# Designing a minibinder against a Spo0A homolog

The target is a Stage 0 sporulation protein A homolog from Bacillota. The site lies toward its C-terminus and spans helices, strands and loops.

Target sequence: MNNKILIIEDDIAISEMVKNYLTKDGFLVVTAFDGEEGIVKYLNDNFDLIVLDLMMPKLDGMETIKLIREKSSIPILIMSAKDNDVYKAIGLGLGADDYITKPFSMIEISARIKAGIRRSTKYLGNQKTEKNVPIKIGNLTIDLDNFLVIKNGHPVRLTSKEFEILKLFINNFNRVFTKAQIYSFVWKEEYYGDENVINVHMRRLREKIEDDPSNPQYIKTLWGIGYKLEGN

Starting minibinder: SRRELIALLEKILAILQKYETPDNRPYIGETKEAIAHLKEEPDAPFTPNEEKDFGKFLDELRKVVKQALKEAAEKENQ

Folding the sequences together gives this model.
Amino acid sequence: MNNKILIIEDDIAISEMVKNYLTKDGFLVVTAFDGEEGIVKYLNDNFDLIVLDLMMPKLDGMETIKLIREKSSIPILIMSAKDNDVYKAIGLGLGADDYITKPFSMIEISARIKAGIRRSTKYLGNQKTEKNVPIKIGNLTIDLDNFLVIKNGHPVRLTSKEFEILKLFINNFNRVFTKAQIYSFVWKEEYYGDENVINVHMRRLREKIEDDPSNPQYIKTLWGIGYKLEGN
Amino acid sequence: SRRELIALLEKILAILQKYETPDNRPYIGETKEAIAHLKEEPDAPFTPNEEKDFGKFLDELRKVVKQALKEAAEKENQ
């Protein structure tokens, strides 16, 4: 019931303000003040979500995402400056699940944290009793019950959001979804209008499930409309 | 016009393919999709949603091309 959050943020005032709010909101909060400290704490404990500030000195935040993603699909929420679209795109491309723009309200950050954990926990833990046959699409085998994707006989590690997007498309094969629909179904929240989150997640998903992302076969872009999963 | 966009995207595609990296491969794929889509009806007007999608995509491509050229220049100086 008490989800544990790691906050990696070098600004002590921001870090303490977020920690105090989330603690009152029922979270267990651990703070780290740089990427190295954050990695050490992550390796020595179990967390349900990481909040990571990209505005730390050097490229520490981006390297931190890379290192975490080598071993884990834990939800990562990045914090970014309002006018730093490059840092948002890079952080999402390295594997962050969502972002929040500074300045933010405590209500907004808490809502995004709860949503990130809810989706991760729901999809990792709640598929019981129904027998499901693995779904085969071309060279992919998808086991929805065990959150397992196999490509050419080899396991593919998807983040929670990437798997949920794939699941949405598999359950609605050849059906077109707008970016707003994908966000609403997968993030289970009101759409905020920033399509970059979807664009980056679709690119990451293509990198993982396509044999050659430069010649995609499964995920198709319908320009002006959205995306679909195309079956053989 | 769609024909003007096709020509621009073909130039961008050539640059991305020349300086291909693992990071820009998905953009190569998307650019190919865009060109194929536009070529289906090259004289048709853009819908408002297409204008939005292609506008955002071009903004992303400019950044990706700039990064690819920067990395190529740094490699040559070593």
């Amino acid at each position: 019931m008490n989800n544990k959050i790691l906050i990696i943020e070098d600004d002590i005032a921001i870090s303490e303000m977020v920690k105090n709010y989330l603690t009152k909101d029922g979270f267990l909060v651990v703070t780290a003040f740089d990427g190295e400290e954050g990695i050490v704490k992550y390796l020595n404990d179990n967390f349900d979500l990481i909040v990571l500030d990209l505005m730390m000195p050097k490229l520490d935040g981006m390297e931190t995402i890379k290192l975490i993603r080598e071993k884990s699909s834990i939800p990562i929420l990045i914090m970014s400056a309002k006018d730093n679209d490059v840092y948002k795109a890079i952080g999402l491309g390295l594997g962050a699940d969502d972002y929040i723009t500074k300045p933010f309200s405590m209500i907004e950050i808490s809502a995004r944290i709860k949503a990130g954990i809810r989706r991760s926990t729901k999809y990792l833990g709640n598929q019981k009793t129904e027998k499901n046959v693995p779904i085969k699409i071309g060279n992919l085998t998808i086991d929805l019950d065990n959150f397992l994707v196999i490509k050419n006989g080899h396991p593919v590690r998807l983040t929670s959001k990437e798997f949920e997007i794939l699941k949405l498309f598999i359950n609605n094969f050849n059906r077109v979804f707008t970016k707003a629909q994908i966000y609403s179904f997968v993030w289970k929240e009101e759409y905020y209008g920033d399509e970059n989150v979807i664009n980056v997640h679709m690119r990451r998903l293509r990198e993982k499930i396509e044999d050659d992302p430069s010649n995609p076969q499964y995920i198709k872009t319908l320009w002006g409309i959205g995306y679909k999963l195309e079956g053989n | 016009s769609r024909r003007e966009l096709i020509a621009l995207l073909e130039k961008i595609l050539a640059i991305l393919q020349k300086y291909e990296t693992p990071d820009n491969r998905p953009y190569i794929g998307e650019t190919k999709e865009a060109i194929a889509h536009l070529k289906e009806e090259p004289d048709a007007p853009f819908t408002p949603n297409e204008e939005k999608d292609f506008g955002k995509f071009l903004d992303e491509l400019r950044k990706v091309v700039k990064q690819a050229l920067k990395e190529a220049a740094e490699k040559e100086n070593q």

Nothing here is measured in a lab: the structures and every effect are computed predictions.

The binder has 78 residues, so any higher number belongs to the target. Binder helix 2 runs past the target's Arg203, Arg206 and the loop around Ser214. Helix 3 faces target Lys179 and Glu195, and both helices meet target Trp223. Each variant is built on and compared with the best design so far, called the reference.

## Helix 3 and the target's Lys179

With Tyr27→Phe + Asp53→Gln, the modelled complex seems about as tightly bound, and the start remains the reference. Phe27 loses tyrosine's hydrogen bond to target Arg203 but still lies against it. Gln53 gives up the salt bridge to target Lys179 while keeping the Trp223 contact and the hydrogen bond to Gly224's backbone. Binder Lys52 also loses its pairing with Glu195. Removing Asp53's negative charge from beside Glu195 may offset these losses.

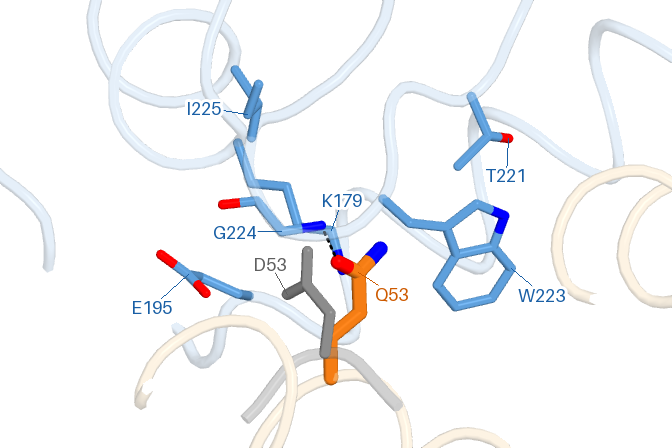
Asp53→Gln, with the old side chain gray, the new one orange, and target residues including Lys179, Glu195 and Trp223 blue. Each close-up shows one of several predicted models, with close polar atoms joined by dashes; the discussion ignores those that don't recur across predictions.

## Helix 2 and the surroundings of Trp223

Carrying Asp23→Lys + Gly29→Trp, the binder is predicted to attach less firmly. Asp23 has no stable target contact, while Gly29 grazes target Pro213, Ser214 and Pro216. The variant cannot be placed reliably, so it is only an inference that an indole crowds this loop.

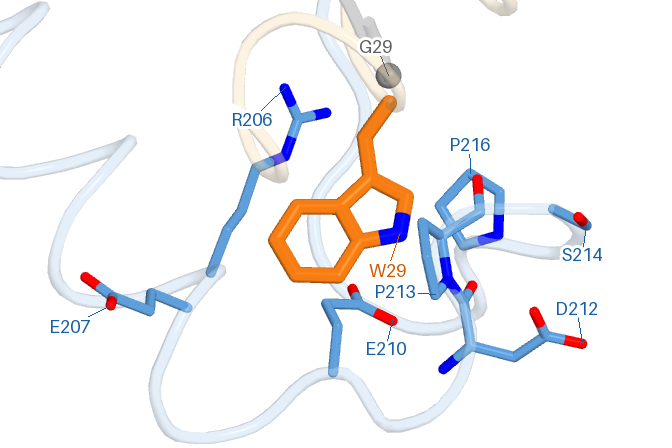
Gly29→Trp beside target Pro213, Ser214 and Pro216.

Predicted affinity for Glu30→His + His37→Asn + Phe54→Ile is severely compromised. In the reference, Glu30 forms salt bridges with target Arg203 and Arg206, and His37 and Phe54 rest on Trp223. The new arrangement is uncertain. Losing the acid, either ring, or all of them could be responsible.

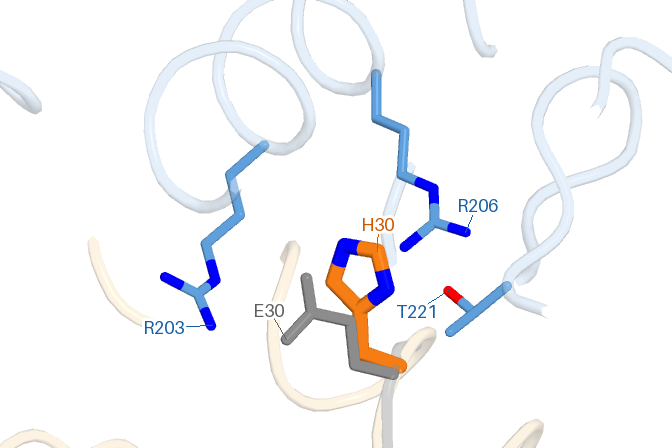
Glu30→His overlaid on the reference pose, with target Arg203, Arg206 and Thr221.

When Pro26→Arg + Ile28→Val + Lys56→His is introduced, computed binding declines sharply. Pro26 normally touches target Arg203 and Pro213, Ile28 meets Ser214, and Lys56 pairs with Glu195. An arginine near Arg203 might be repelled, but there is no dependable pose to check this against.

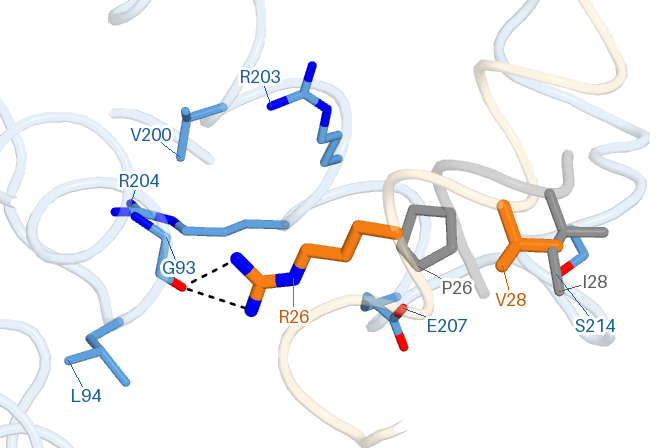
Pro26→Arg and Ile28→Val with target Arg203, Arg204, Glu207 and Ser214.

Arg25→Asn + Lys52→Arg + Phe54→Trp is, by prediction, probably a much worse binder, with no settled placement. In the reference, Arg25 only brushes target Pro213 and Ser214, Lys52 pairs with Glu195, and Phe54 contacts Trp223. Arg52 stays positive and Trp54 stays aromatic, so shape may matter here, though the loss of Arg25 could also contribute.

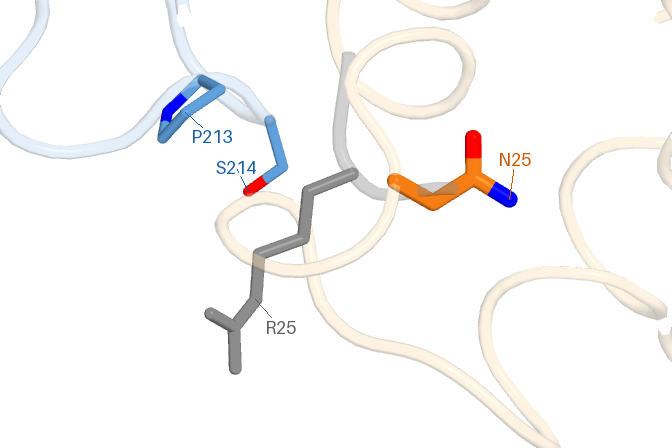
Arg25→Asn overlaid on the reference pose, near target Pro213 and Ser214.

In the calculation, Ala34→Leu + Asn49→Tyr + Lys52→Gln + Phe57→Val appears to weaken binding greatly and leaves the pose unresolved. Ala34 and Phe57 originally flank target Trp223, Asn49 touches Gly224, and Lys52 supplies the charge facing Glu195. Enlarging one neighbor of Trp223 while shrinking another plausibly spoils the fit. The starting design is still the reference.

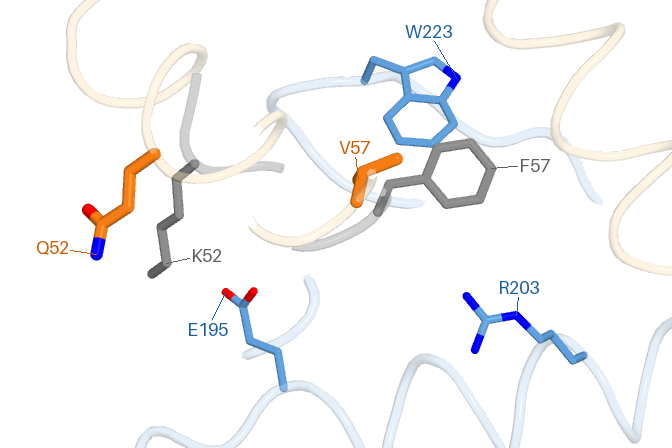
Phe57→Val and Lys52→Gln overlaid on the reference pose, with target Glu195, Arg203 and Trp223.

## Around Arg203 and the Ser214 loop

With Pro26→Ala + Lys56→Thr, the modelled complex seems more tightly bound, and this becomes the reference. Ala26 stays against target Arg203 and exchanges Pro213 for Glu207. Binder Arg25 gains a backbone-to-backbone hydrogen bond with target Ser214, perhaps because helix 2 sits differently without proline's ring.

Thr56 gives up the Glu195 salt bridge and only skims target Asn196 and Asn199. Binder Glu30 loses its close packing against Arg203 but keeps the charge pairing. Neither substitution is tested alone, so neither can take the credit.

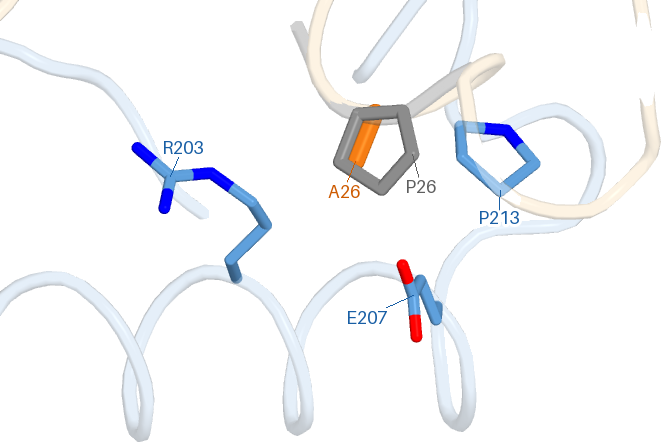
Pro26→Ala with target Arg203, Glu207 and Pro213.

Carrying Asp23→Asn + Gly29→Phe + Asn49→Gln + Glu60→Ser, the binder is expected to attach far less firmly, and its position is unclear. Asp23 lightly touches target Glu207 in the reference, and Asn49 meets Gly224. Serine cannot reproduce Glu60's salt bridge to Arg203, and a large ring again replaces Gly29 beside the target loop. Both are reasonable suspects.

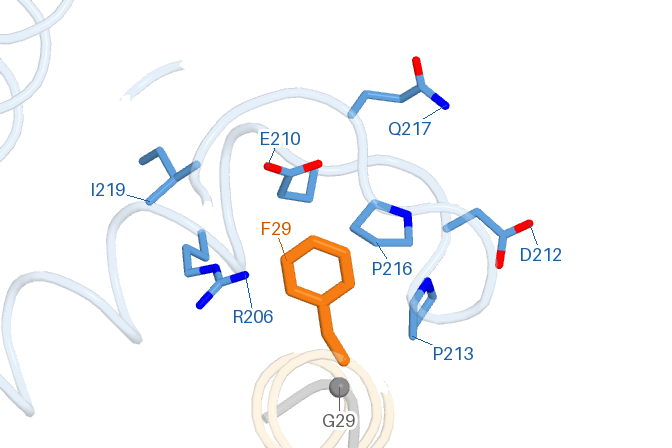
Gly29→Phe with target Arg206, Asp212, Pro213 and Pro216.

Predicted affinity for Ala7→Lys + Thr21→Ser + Ala26→Pro + Lys63→Glu is essentially unaltered, so the reference stays. Positions 7 and 21 make no lasting target contact, and Glu63 touches target Val86 more lightly than lysine does. Pro26 returns to Pro213. Binder Glu30 regains packing on Arg203 but loses its Arg206 salt bridge, and Tyr27 loses its hydrogen bond to Arg203. Since proline returns without a net cost here, Ala26 alone may not explain the earlier gain.

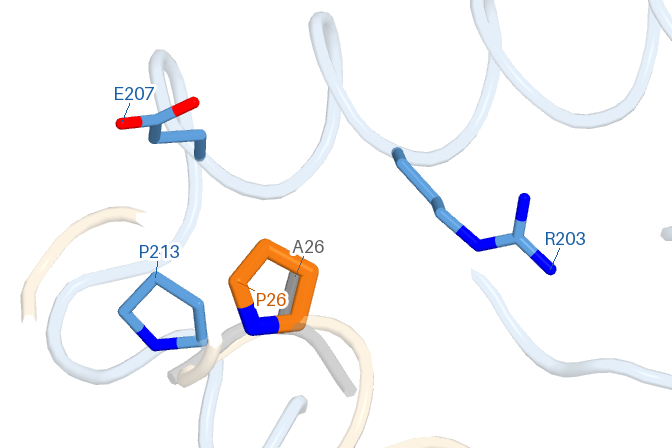
Ala26→Pro with target Arg203, Glu207 and Pro213.

When Lys32→Glu + Phe54→Ala enters the reference, computed binding falls steeply and no reliable pose emerges. Lys32 donates hydrogen bonds to target Asn215 and the Ser214 backbone, which a carboxylate cannot do. Alanine meanwhile removes Phe54's ring from Trp223. Either loss could account for the drop.

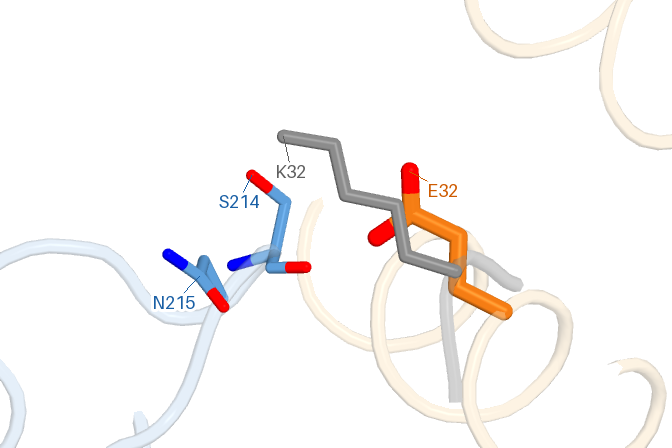
Lys32→Glu beside target Ser214 and Asn215.

Asp23→Val + Glu30→Asp is probably a far poorer binder, as modelled. Asp23 has only a glancing contact with target Glu207, whereas Glu30 bridges Arg203 and Arg206. Aspartate keeps the charge but is one methylene shorter, so reach may matter. The uncertain pose and the accompanying valine keep that reading tentative.

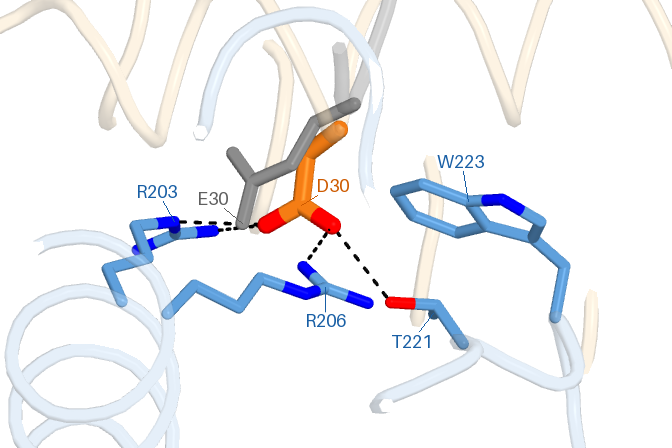
Glu30→Asp with target Arg203, Arg206, Thr221 and Trp223.

In the prediction, Tyr27→Phe + Phe46→Leu + Asp59→Lys appears to boost binding, and all three are carried forward. Phe27 keeps its ring against target Arg203 without the hydroxyl's hydrogen bond. Positions 46 and 59 have no steady target contact before or after. The contacts do not explain the gain, although this and the first variant both suggest the hydroxyl is dispensable.

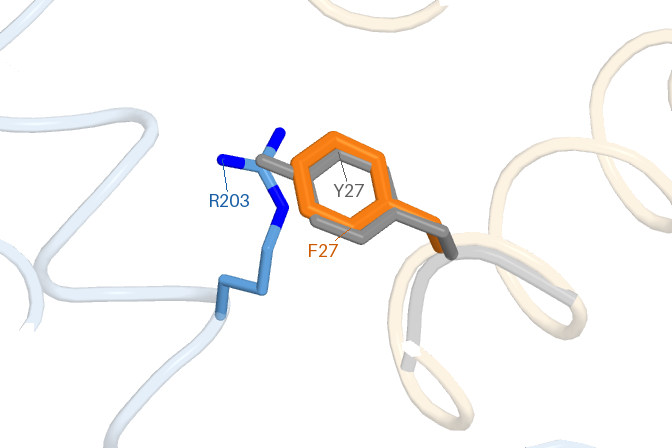
Tyr27→Phe against target Arg203.

## The target's arginines and neighboring Trp223

With Glu30→Phe + Ala34→Arg + Asp53→Tyr, the computed complex seems far more loosely bound and has no well-defined geometry. The substitutions remove the acids that pair with target Arg203 and Lys179, and put a long cation where Ala34 sits against Trp223. Lost charge complementarity and crowding are both plausible causes.

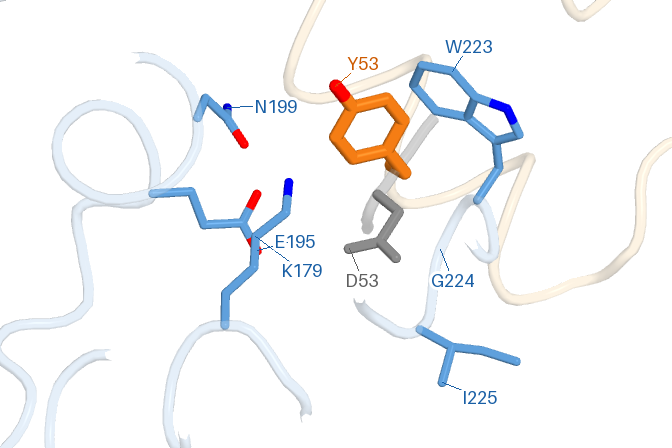
Asp53→Tyr with target Lys179, Glu195, Trp223 and Gly224.

Carrying Phe27→Leu + Glu60→Met, the binder is predicted to hold on less firmly. Leu27 still lies against target Arg203, but Met60 hardly reaches it and the salt bridge is gone. A new hydrogen bond from binder Ala26's backbone to target Glu207 does not make up the difference. The missing charge is a likely cause, though leucine may also suit the flat guanidinium group less well than a ring does.

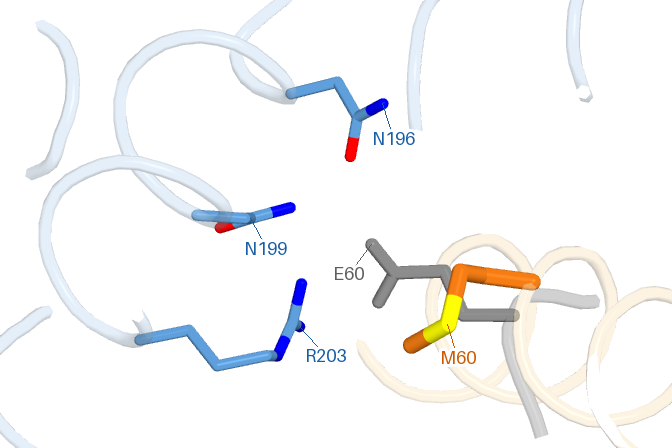
Glu60→Met with target Asn196, Asn199 and Arg203.

Modelled affinity for Phe27→Gln + Glu30→Trp is heavily compromised. Both original residues engage target Arg203, one through its ring and the other through its charge. Removing them together probably leaves that arginine poorly accommodated, though the new contacts cannot be read with confidence.

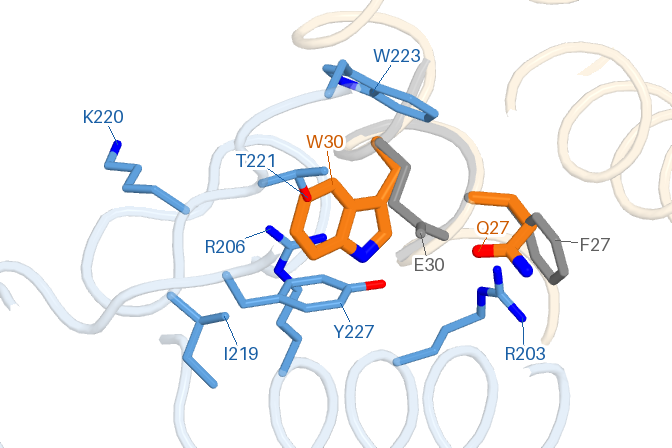
Glu30→Trp and Phe27→Gln overlaid on the reference pose, with target Arg203, Arg206 and Trp223.

When Ala26→Leu + Glu30→Arg + Ala34→Ile is introduced, predicted binding drops sharply, and the reference is again retained. Position 30 turns from a partner of target Arg203 into a like charge. Bulkier groups also replace Ala26, against Arg203 and Glu207, and Ala34, against Trp223. Without a trustworthy pose, repulsion and crowding remain inferences.

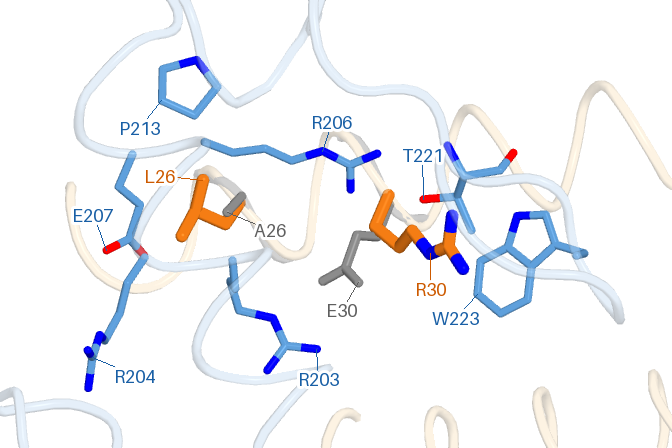
Ala26→Leu and Glu30→Arg overlaid on the reference pose, with target Arg203, Arg206 and Glu207.

## The rim of the interface

Glu4→Lys + Gln17→Glu + Glu41→Asn + Lys63→Gly is probably a better binder by prediction, and it becomes the reference. Positions 4, 17 and 41 make no stable target contact in either form, and Gly63 merely drops a faint contact with target Asp85. These contacts offer no explanation for the improvement.

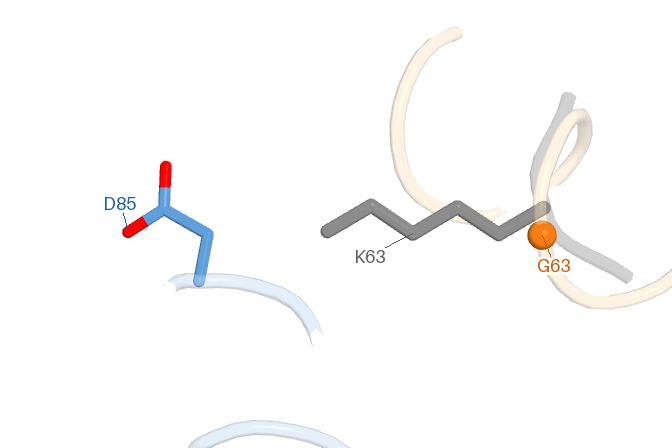
Lys63→Gly near target Asp85.

## The whole interface

That last variant is the best overall, with predicted binding far better than the start. It carries Glu4→Lys + Gln17→Glu + Pro26→Ala + Tyr27→Phe + Glu41→Asn + Phe46→Leu + Lys56→Thr + Asp59→Lys + Lys63→Gly, and its interface is confidently modelled.

Final sequence: SRRKLIALLEKILAILEKYETPDNRAFIGETKEAIAHLKENPDAPLTPNEEKDFGTFLKELRGVVKQALKEAAEKENQ

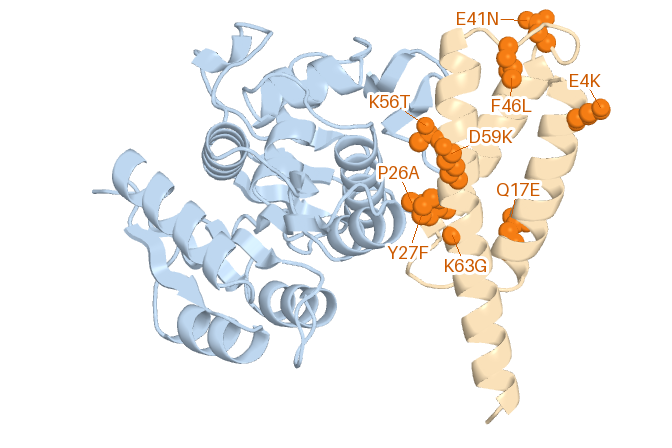
The final complex, with the target pale blue, the binder pale orange, and side chains that differ from the start as orange spheres.

The predictions favor acids facing the target's basic residues: Glu30 and Glu60 at Arg203, and Glu33 at Arg206. Glu60 also hydrogen-bonds to target Asn199, and Glu33, which is never varied, to Thr221. Every variant replacing Glu30 fares far worse, even with aspartate, although each carries other substitutions. Beside Arg203, the favored designs have an aromatic ring at binder position 27 and a compact residue at 26.

Around target Trp223, they keep a small Ala34 and the rings of His37, Phe54 and Phe57. Binder Asp53 pairs with Lys179 and hydrogen-bonds to Gly224's backbone, though glutamine is tolerated in one combination. Binder Lys52 pairs with Glu195, while lysine at 56 seems unnecessary. Along the target's Ser214 loop, the binder keeps Lys32 as a hydrogen-bond donor, Ile28 for packing, and Arg25, which ends up paired with Asp212.

The predictions argue against large rings at 29, extra bulk at 34, replacing Phe54, and removing the acids at 30 or 60. All of that evidence comes from combined substitutions, but the pattern favors preserving this charged and aromatic core while varying its edges.